Target, a bacterial HTH ArsR-type domain-containing protein: MPLRQRVVEDVARLFGVLAHPTRLRILTLLHAGEQDVSSLRDALGVPAANVSQHLALLRSRHVVTMRRQGTRIFYALRDPRVADVINRSLDILDDDVSQGRALHKAIELLRLRT

Starting antibody Fv: VH: QVQLQESGPGLVKPSETLSLTCTVSGGSVSNLLLYWGWIRQPPGKGLEWIGSINYFGFTFYNPSLKSRVTISVDTSKNQFSLKMNSMTAADTAVYYCARLSNYYNPGRPFSTSLSIDYWGQGTLVTVSS VL: QSALTQPPSVSGAPGQRVAISCTGSSANIGAGITVHWYQQLPRTAPKLLIYGNSNRPSGVPDRFSGSQSGTSASLVITGLQPEDEADYFCQSRDSGGVYLVFGTGTKVTVL

Structure prediction before any mutation:
């Protein structure tokens, strides 16, 4: 059935969109609510052009949406359940009995950034 | 049932740093879908959000307080903390720790706002000159 | 600052209906941003009463209801009871990065 084949391809495309560290971090930041590009850049510590490039990809794949307010452009998750997918992936990694100490330590260090 | 408990000194001298800790029980701070925040309430007055932190350690601060606030998470102790520099008498308040979650409204992605689904009991912090 | 304005107080007799307004602006409620409500009994921490404009958490009686229209939200208490005497706060966010914005608070007095 062509429809079922398209659904599988769409799911694979979604995971391809998630398969980048910067995009994962953008999505988790947007889960708390809408943000503009300058706020995302400041939170991520990366150049504005890099953030804009990832946001354009996320928008073209319908994972995020944008709105204008005056001269500011805000982004939001189209469906915040994309963060549920990321959260479940973290559960899998944390439960892995073969996990190295390095991975666990890296997760803790990411949580403790201030 | 999730429970939040504030701990820290009830008295802080002017210009010193407030340090509070919130201990979480019946749940884990290690959840990407949840946010851990601090709210304060001056005696007989309203509520003010101080800031929040997510699973990855990203912080969201009230702009009016951002320059003197630091929030952090200790996953090994299932705790999160508040530090607030340069305390003054105006900072005398009950301080609450809180668990925040996102409400999703289908079809309206810009309508989302965090709600506070669990509050700590609160701890009075007095700044005495 | 995008404060949410509430009447300082409302009152009613037992069994009556009271309504509490939460007035915002085009930068918050008027932008379609969702409103939550908290009840604070005397000398206690607040608790979540209504989320997502109109949803009740488990354990909140159905005499509490919430709604949103235009730039305002409303909390309605029907069948007012003595234990409803408390402070009530609405809460939202603004479109400018203040993630939690509280209303000024309303004291409900049961006569």
């Amino acid at each position: 059935m062509p429809l079922r084949q398209r659904v599988v391809e769409d799911v694979a495309r979604l995971f391809g969109v998630l398969a980048h560290p910067t995009r994962l971090r953008i999505l988790t930041l947007l889960h708390a609510g809408e943000q503009d590009v300058s706020s995302l850049r400041d939170a991520l510590g990366v150049p504005a052009a890099n953030v804009s490039q990832h946001l354009a990809l996320l928008r073209s794949r319908h994972v995020v949406t944008m709105r204008r307010q005056g001269t500011r452009i805000f982004y939001a998750l189209r469906d915040p359940r994309v963060a549920d997918v990321i959260n479940r992936s973290l559960d899998i990694l944390d439960d892995d009995v073969s996990q190295g100490r390095a991975l666990h330590k890296a997760i803790e260090l990411l949580r403790l950034r201030t | 049932q999730v429970q939040l408990q504030e701990s820290g000194p009830g008295l802080v001298k002017p210009s010193e740093t407030l340090s509070l800790t919130c201990t979480v029980s019946g749940g884990s701070v290690s959840n990407l879908l949840l946010y851990w925040g601090w709210i304060r309430q001056p005696p007989g007055k309203g509520l003010e959000w101080i800031g929040s932190i997510n699973y990855f350690g990203f912080t969201f601060y009230n702009p009016s307080l951002k320059s003197r606030v630091t929030i952090s998470v200790d996953t090994s102790k299932n705790q999160f903390s508040l530090k607030m520099n340069s305390m003054t008498a105006a900072d005398t308040a009950v301080y609450y720790c809180a668990r925040l979650s996102n409400y999703y409204n289908p079809g309206r992605p810009f309508s989302t706002s965090l709600s506070i689904d669990y509050w700590g009991q609160g701890t009075l912090v007095t700044v005495s000159s | 600052q995008s404060a949410l304005t509430q009447p300082p107080s409302v009152s009613g007799a037992p069994g009556q209906r009271v309504a509490i307004s939460c007035t915002g602006s085009s930068a918050n409620i008027g932008a379609g941003i969702t409103v939550h409500w908290y009840q604070q009994l005397p000398r206690t921490a607040p608790k979540l009463l209504i989320y997502g404009n109109s949803n009740r958490p488990s354990g909140v009686p159905d005499r509490f209801s919430g709604s949103q229209s235009g730039t305002s939200a409303s909390l309605v208490i029907t069948g007012l009871q003595p234990e409803d005497e408390a402070d009530y706060f609405c809460q939202s966010r603004d479109s400018g990065g203040v993630y939690l914005v509280f209303g000024t608070g309303t004291k409900v007095t049961v006569l």

The site combined a helical face (target R25 to A32 and P80 to L90) with neighbouring loops and strands (target G33 to Q35 and T65 to D79). Heavy CDR-H1 and CDR-H2 covered the helices, while CDR-H3 and light CDR-L3 reached the strands. Numbering is sequential along each chain, and antibody residues are marked heavy or light. Every structure and outcome here was computed, with no measured affinities behind them.

The first candidate was heavy Y55R, in CDR-H2, where the tyrosine had rested on target L90. The predicted interaction gained strength over the starting design. Arginine kept that contact and added a salt bridge to target D94, probably helping because its long stem could cover the leucine while its charged tip reached the acid. This design became the incumbent.

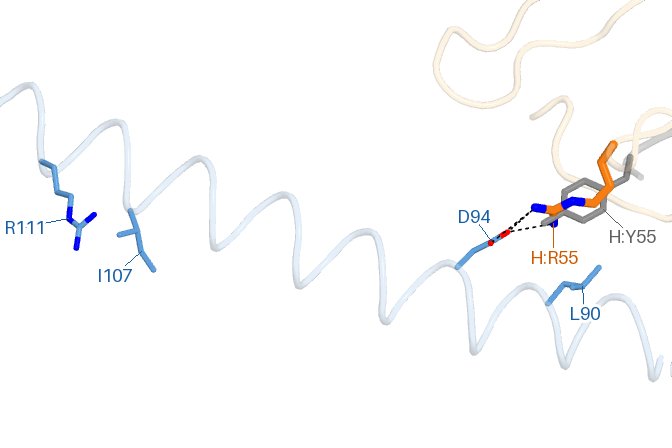
Heavy Y55R near target L90 and D94, with the old side chain gray, the new one orange and target residues blue. Here and below, any dashes link polar atoms that lie close in one sampled model; the description keeps to bonds found in a majority of the models.

Next came heavy S30N/L32Y/R55K/F58I. Heavy S30 had grazed target N87 and D94, and heavy L32 had nestled against target T28, I86, N87 and L90. Heavy R55 held the salt bridge, and heavy F58 covered target R25, T28 and L29. The swaps were predicted to reduce affinity sharply. No reliable pose emerged. Tyrosine may have crowded the leucine's niche, but no swap was tested alone.

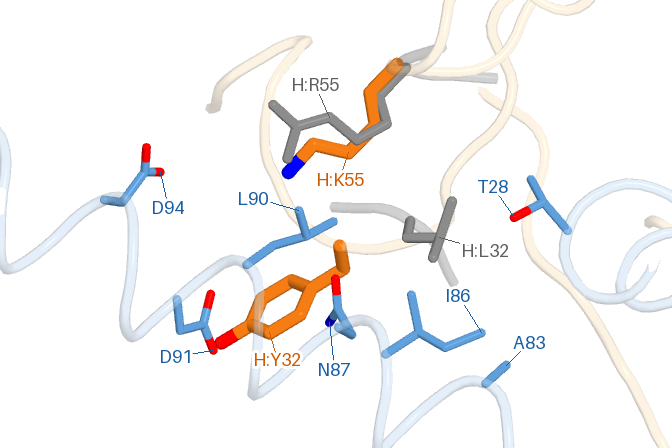
Heavy L32Y/R55K with target T28, I86, N87, L90 and D94.

Heavy F110Y was paired with light S95N. The CDR-H3 phenylalanine had lain across target E34, T65 to R67 and F74 to A76, while the serine hydrogen-bonded to target R67 and Q69. In the model, the pair greatly destabilized the complex. Tyrosine bonded to target T65 and the M66 backbone but left F74 and Y75, and asparagine met target R72 and F74. Farther off, heavy N31 and Y35 lost hydrogen bonds, suggesting a shift that the new contacts could not repay.

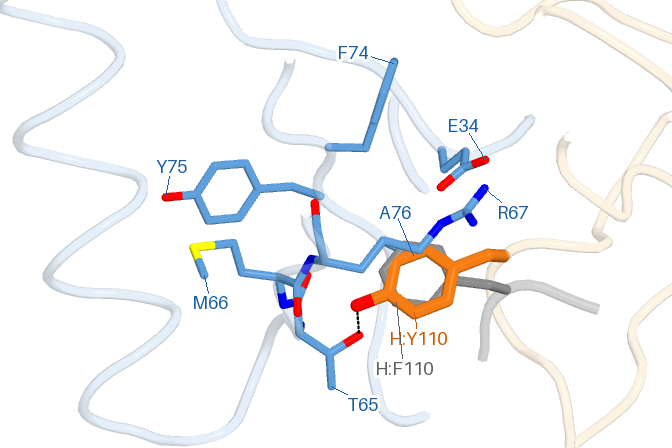
Heavy F110Y among target E34, T65, M66, R67 and A76.

Heavy Y104F removed the hydroxyl from a CDR-H3 ring that had touched target D79 and P80. The predicted interaction lost strength against the incumbent. Phenylalanine kept only P80, so the hydroxyl may have helped the ring sit beside the aspartate in this setting.

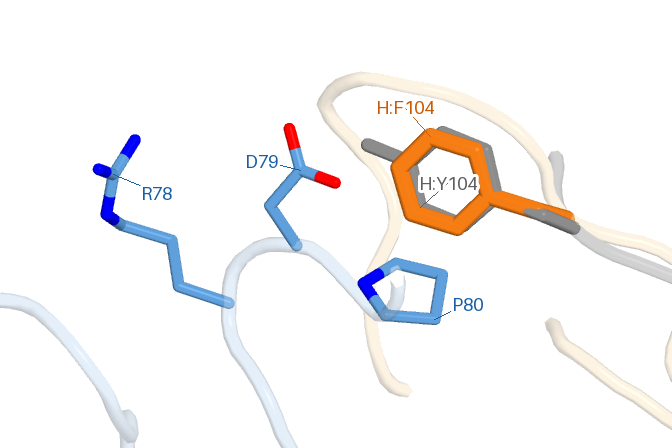
Heavy Y104F beside target D79 and P80.

In heavy L33P/F60Y, the leucine had contacted target H31, A83, D84 and N87, and the phenylalanine target L29 and A32. The prediction was a steep drop in affinity, with no dependable pose. Proline might have distorted CDR-H1, or the added hydroxyl might have suited a nonpolar patch poorly.

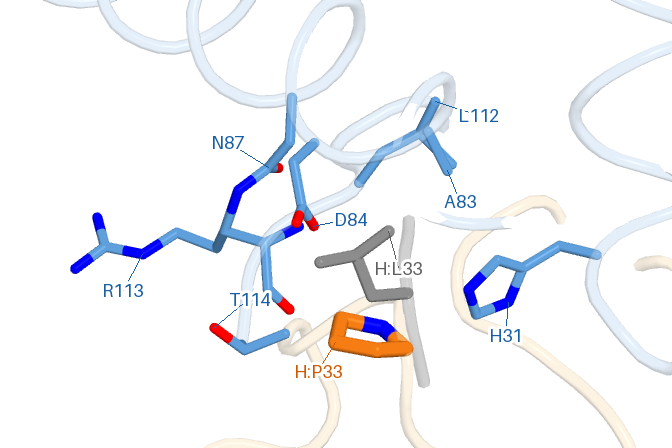
Heavy L33P near target H31, A83, D84 and N87.

The next candidate joined heavy Y35H/F56Y with light G96S/Y99S. Heavy Y35 had packed and hydrogen-bonded at target H31 and A32, and heavy F56 lay on target T28 and L90. Light G96 skimmed target R72 and F74, while light Y99 touched target A32 and bonded to Q35. The modelled complex was strongly destabilized and could not be placed with confidence. Shrinking both tyrosines plausibly left target A32 poorly covered.

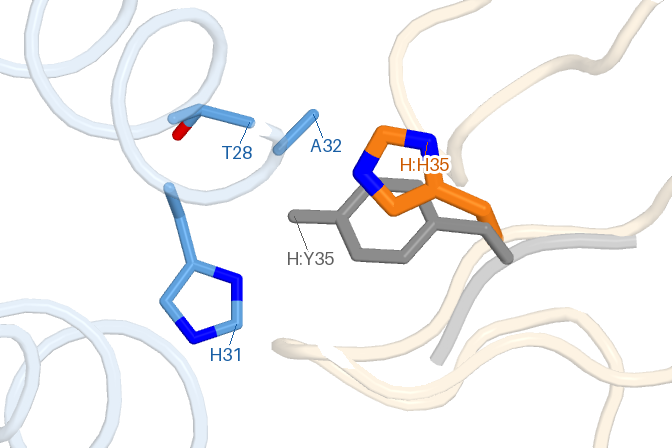
Heavy Y35H, overlaid on the incumbent's pose, with target T28, H31 and A32.

Heavy L32I/F60N/F110E with light G96E altered the leucine beside target I86, the ring on target L29, the ring across the strands and the glycine near target R72. The predicted interaction was far weaker than the incumbent's, and its geometry was unresolved. Trading both rings for polar side chains probably sacrificed packing, and glutamate at heavy 110 risked repelling target E34.

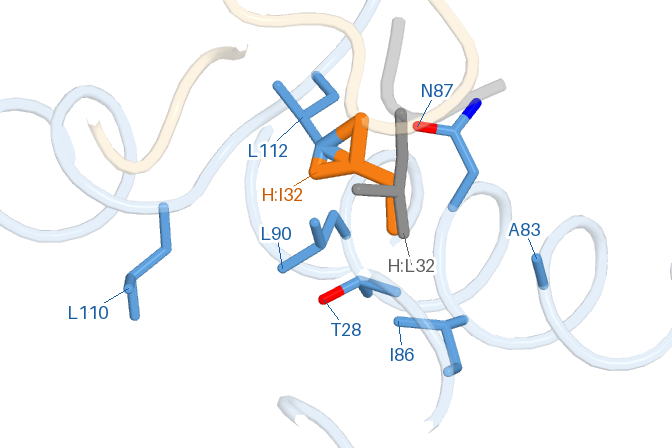
Heavy L32I with target T28, I86, N87 and L90.

Heavy Y104K returned to the ring on target D79 and P80. It was predicted to be strongly affinity-reducing, and no trustworthy pose was found. Pairing lysine with the aspartate looks attractive on paper, but a flat ring against the proline apparently mattered more.

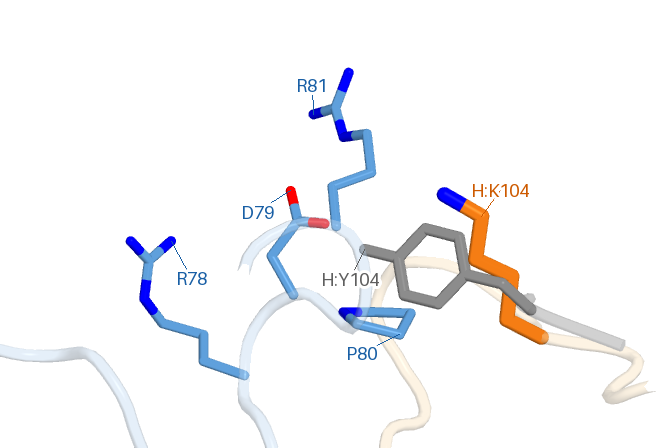
Heavy Y104K near target R78, D79, P80 and R81.

Heavy L32V/Y35R/F56I with light Y99F changed the residues covering target T28, H31, A32, I86 and L90, plus the hydrogen-bond partner of target Q35. The computed complex was much less stable, without a credible pose. Valine's shorter reach or a charge beside target A32 could have contributed, though their effects were not separable.

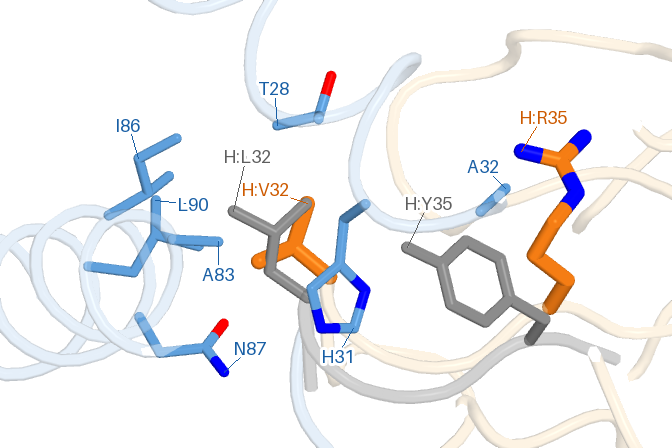
Heavy L32V/Y35R with target T28, H31, A32, I86 and N87.

Heavy L33K replaced just the leucine between target H31, A83, D84 and N87. The predicted interaction lost much of its strength, leaving no convincing pose. Despite the nearby acid, this spot seemed to need compact nonpolar packing, perhaps because burying lysine's charge cost too much.

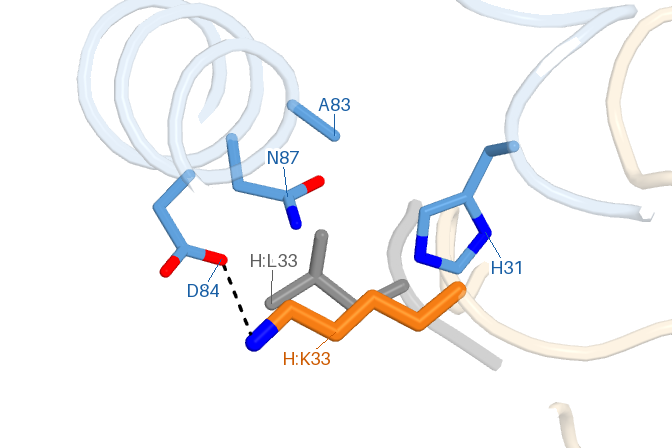
Heavy L33K among target H31, A83, D84 and N87.

Then came heavy S30Y/Y35R/P109G/F110L. The serine had been peripheral, the tyrosine had gripped target H31 and A32, the proline had touched target T65, and the phenylalanine had spanned the strands. Predicted affinity fell heavily, and the pose was uncertain. Glycine may have loosened CDR-H3 just as it lost its ring, although arginine at heavy 35 was again a suspect.

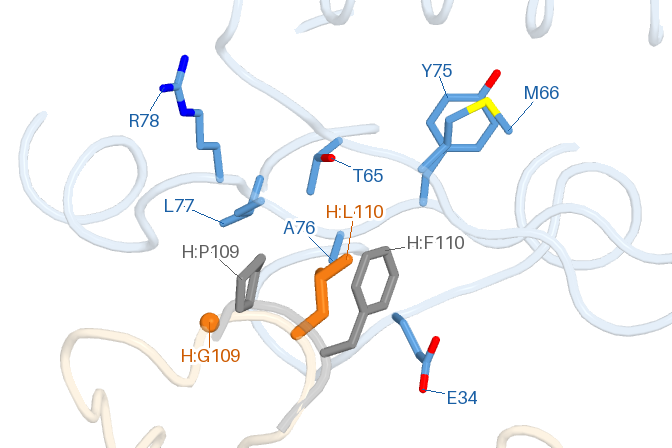
Heavy P109G/F110L, overlaid on the incumbent's pose, with target E34, T65, M66 and A76.

In heavy Y35W/F56L/N102S/Y104F, the old residues had respectively contacted target H31 and A32, T28 and L90, the H31 backbone, and D79 and P80. The set stabilized the modelled complex and became the incumbent. Tryptophan gave up the hydrogen bonds and packed on target L29 and A32, while leucine only brushed its partners. Serine kept the backbone bond, and phenylalanine now reached target H31 as well as P80. Heavy T112 and L114 also settled onto target G33 and A32.

Repacking around this helix end likely drove the gain, but no single swap could be credited. Heavy Y104F had hurt on its own, so its neighbours either changed its effect or outweighed it.

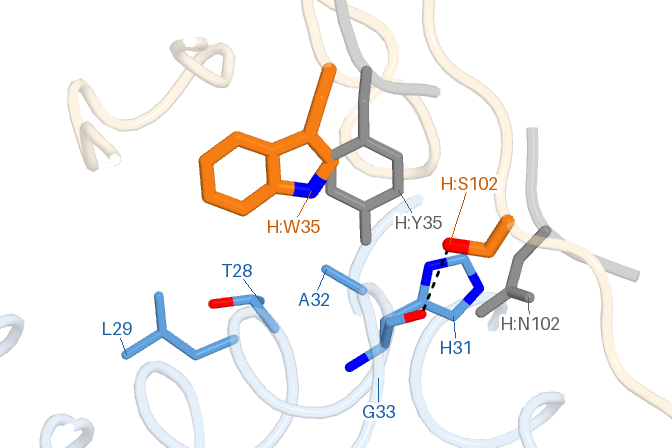
Heavy Y35W/N102S with target L29, H31, A32 and G33.

Heavy F58L/F110H changed one ring lying on target R25, L29, A43 and L44, and another spanning target E34 and the strands. The predicted interaction gained strength, making this the incumbent. Leucine retained R25 and L29. Histidine hydrogen-bonded to target E34 and T65 while still packing on M66, R67, Y75 and A76. A compact polar ring plausibly suited this mixed surface, though the swaps were only tested together.

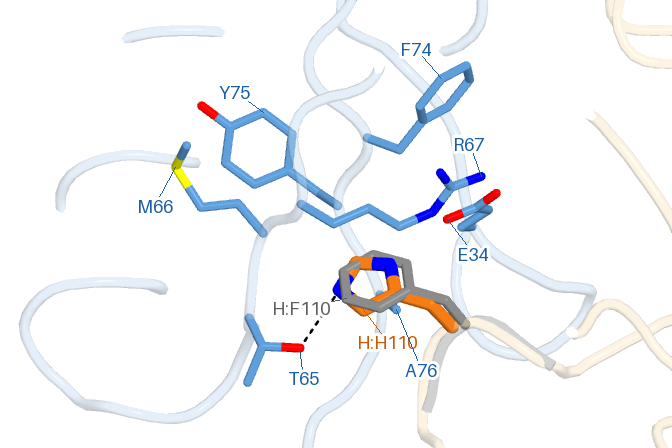
Heavy F110H among target E34, T65, M66, R67 and A76.

Heavy H110F/T112S was combined with light G97V/Y99R. The histidine had bonded to target E34 and T65, the threonine had touched target G33, the glycine had no stable partner, and the tyrosine had leaned on target Q35. The set was predicted to be roughly affinity-neutral, so the incumbent stayed. Phenylalanine restored the broad packing, serine and valine made only glancing contact, and arginine found no lasting partner. New hydrogen bonds from light S95 to target E34 and R67 may have offset the losses.

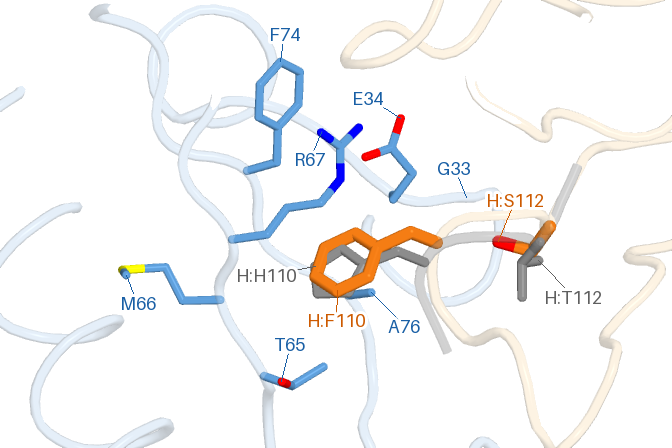
Heavy H110F/T112S with target G33, E34, T65, R67 and F74.

The best design overall carried heavy Y35W/Y55R/F56L/F58L/N102S/Y104F/F110H and an unchanged light chain. It had a confidently modelled interface and was predicted to bind far better than the start.

Its sequence: VH: QVQLQESGPGLVKPSETLSLTCTVSGGSVSNLLLWWGWIRQPPGKGLEWIGSINRLGLTFYNPSLKSRVTISVDTSKNQFSLKMNSMTAADTAVYYCARLSSYFNPGRPHSTSLSIDYWGQGTLVTVSS VL: QSALTQPPSVSGAPGQRVAISCTGSSANIGAGITVHWYQQLPRTAPKLLIYGNSNRPSGVPDRFSGSQSGTSASLVITGLQPEDEADYFCQSRDSGGVYLVFGTGTKVTVL

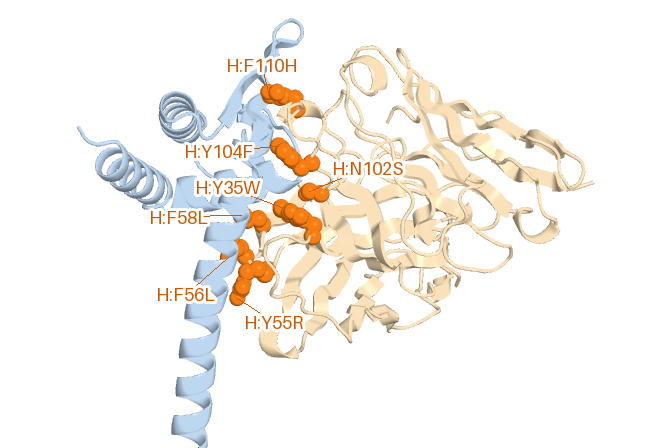
The whole final complex, with the target pale blue, the antibody pale orange and changed side chains as orange spheres.

For this target, the predictions favored nonpolar coverage of the helices: leucines at heavy 32 and 33 around target A83, I86 and N87, and large aromatics at heavy 35 and 60 over target L29 and A32. They favored a ring at heavy 104 on target P80, and either histidine or phenylalanine at heavy 110 across the strands. Polar anchors included heavy N31 to target N87, heavy S102 to the target H31 backbone, light R93 to target E34, and heavy R55 to target D94, the only gain traced to a single swap.

The clearest thing to avoid was lysine at heavy 33 or 104, even with an aspartate nearby. Replacing heavy L32, putting arginine or histidine at heavy 35, or removing the ring at heavy 110 also accompanied large predicted losses, but only in combinations, so those warnings were less certain.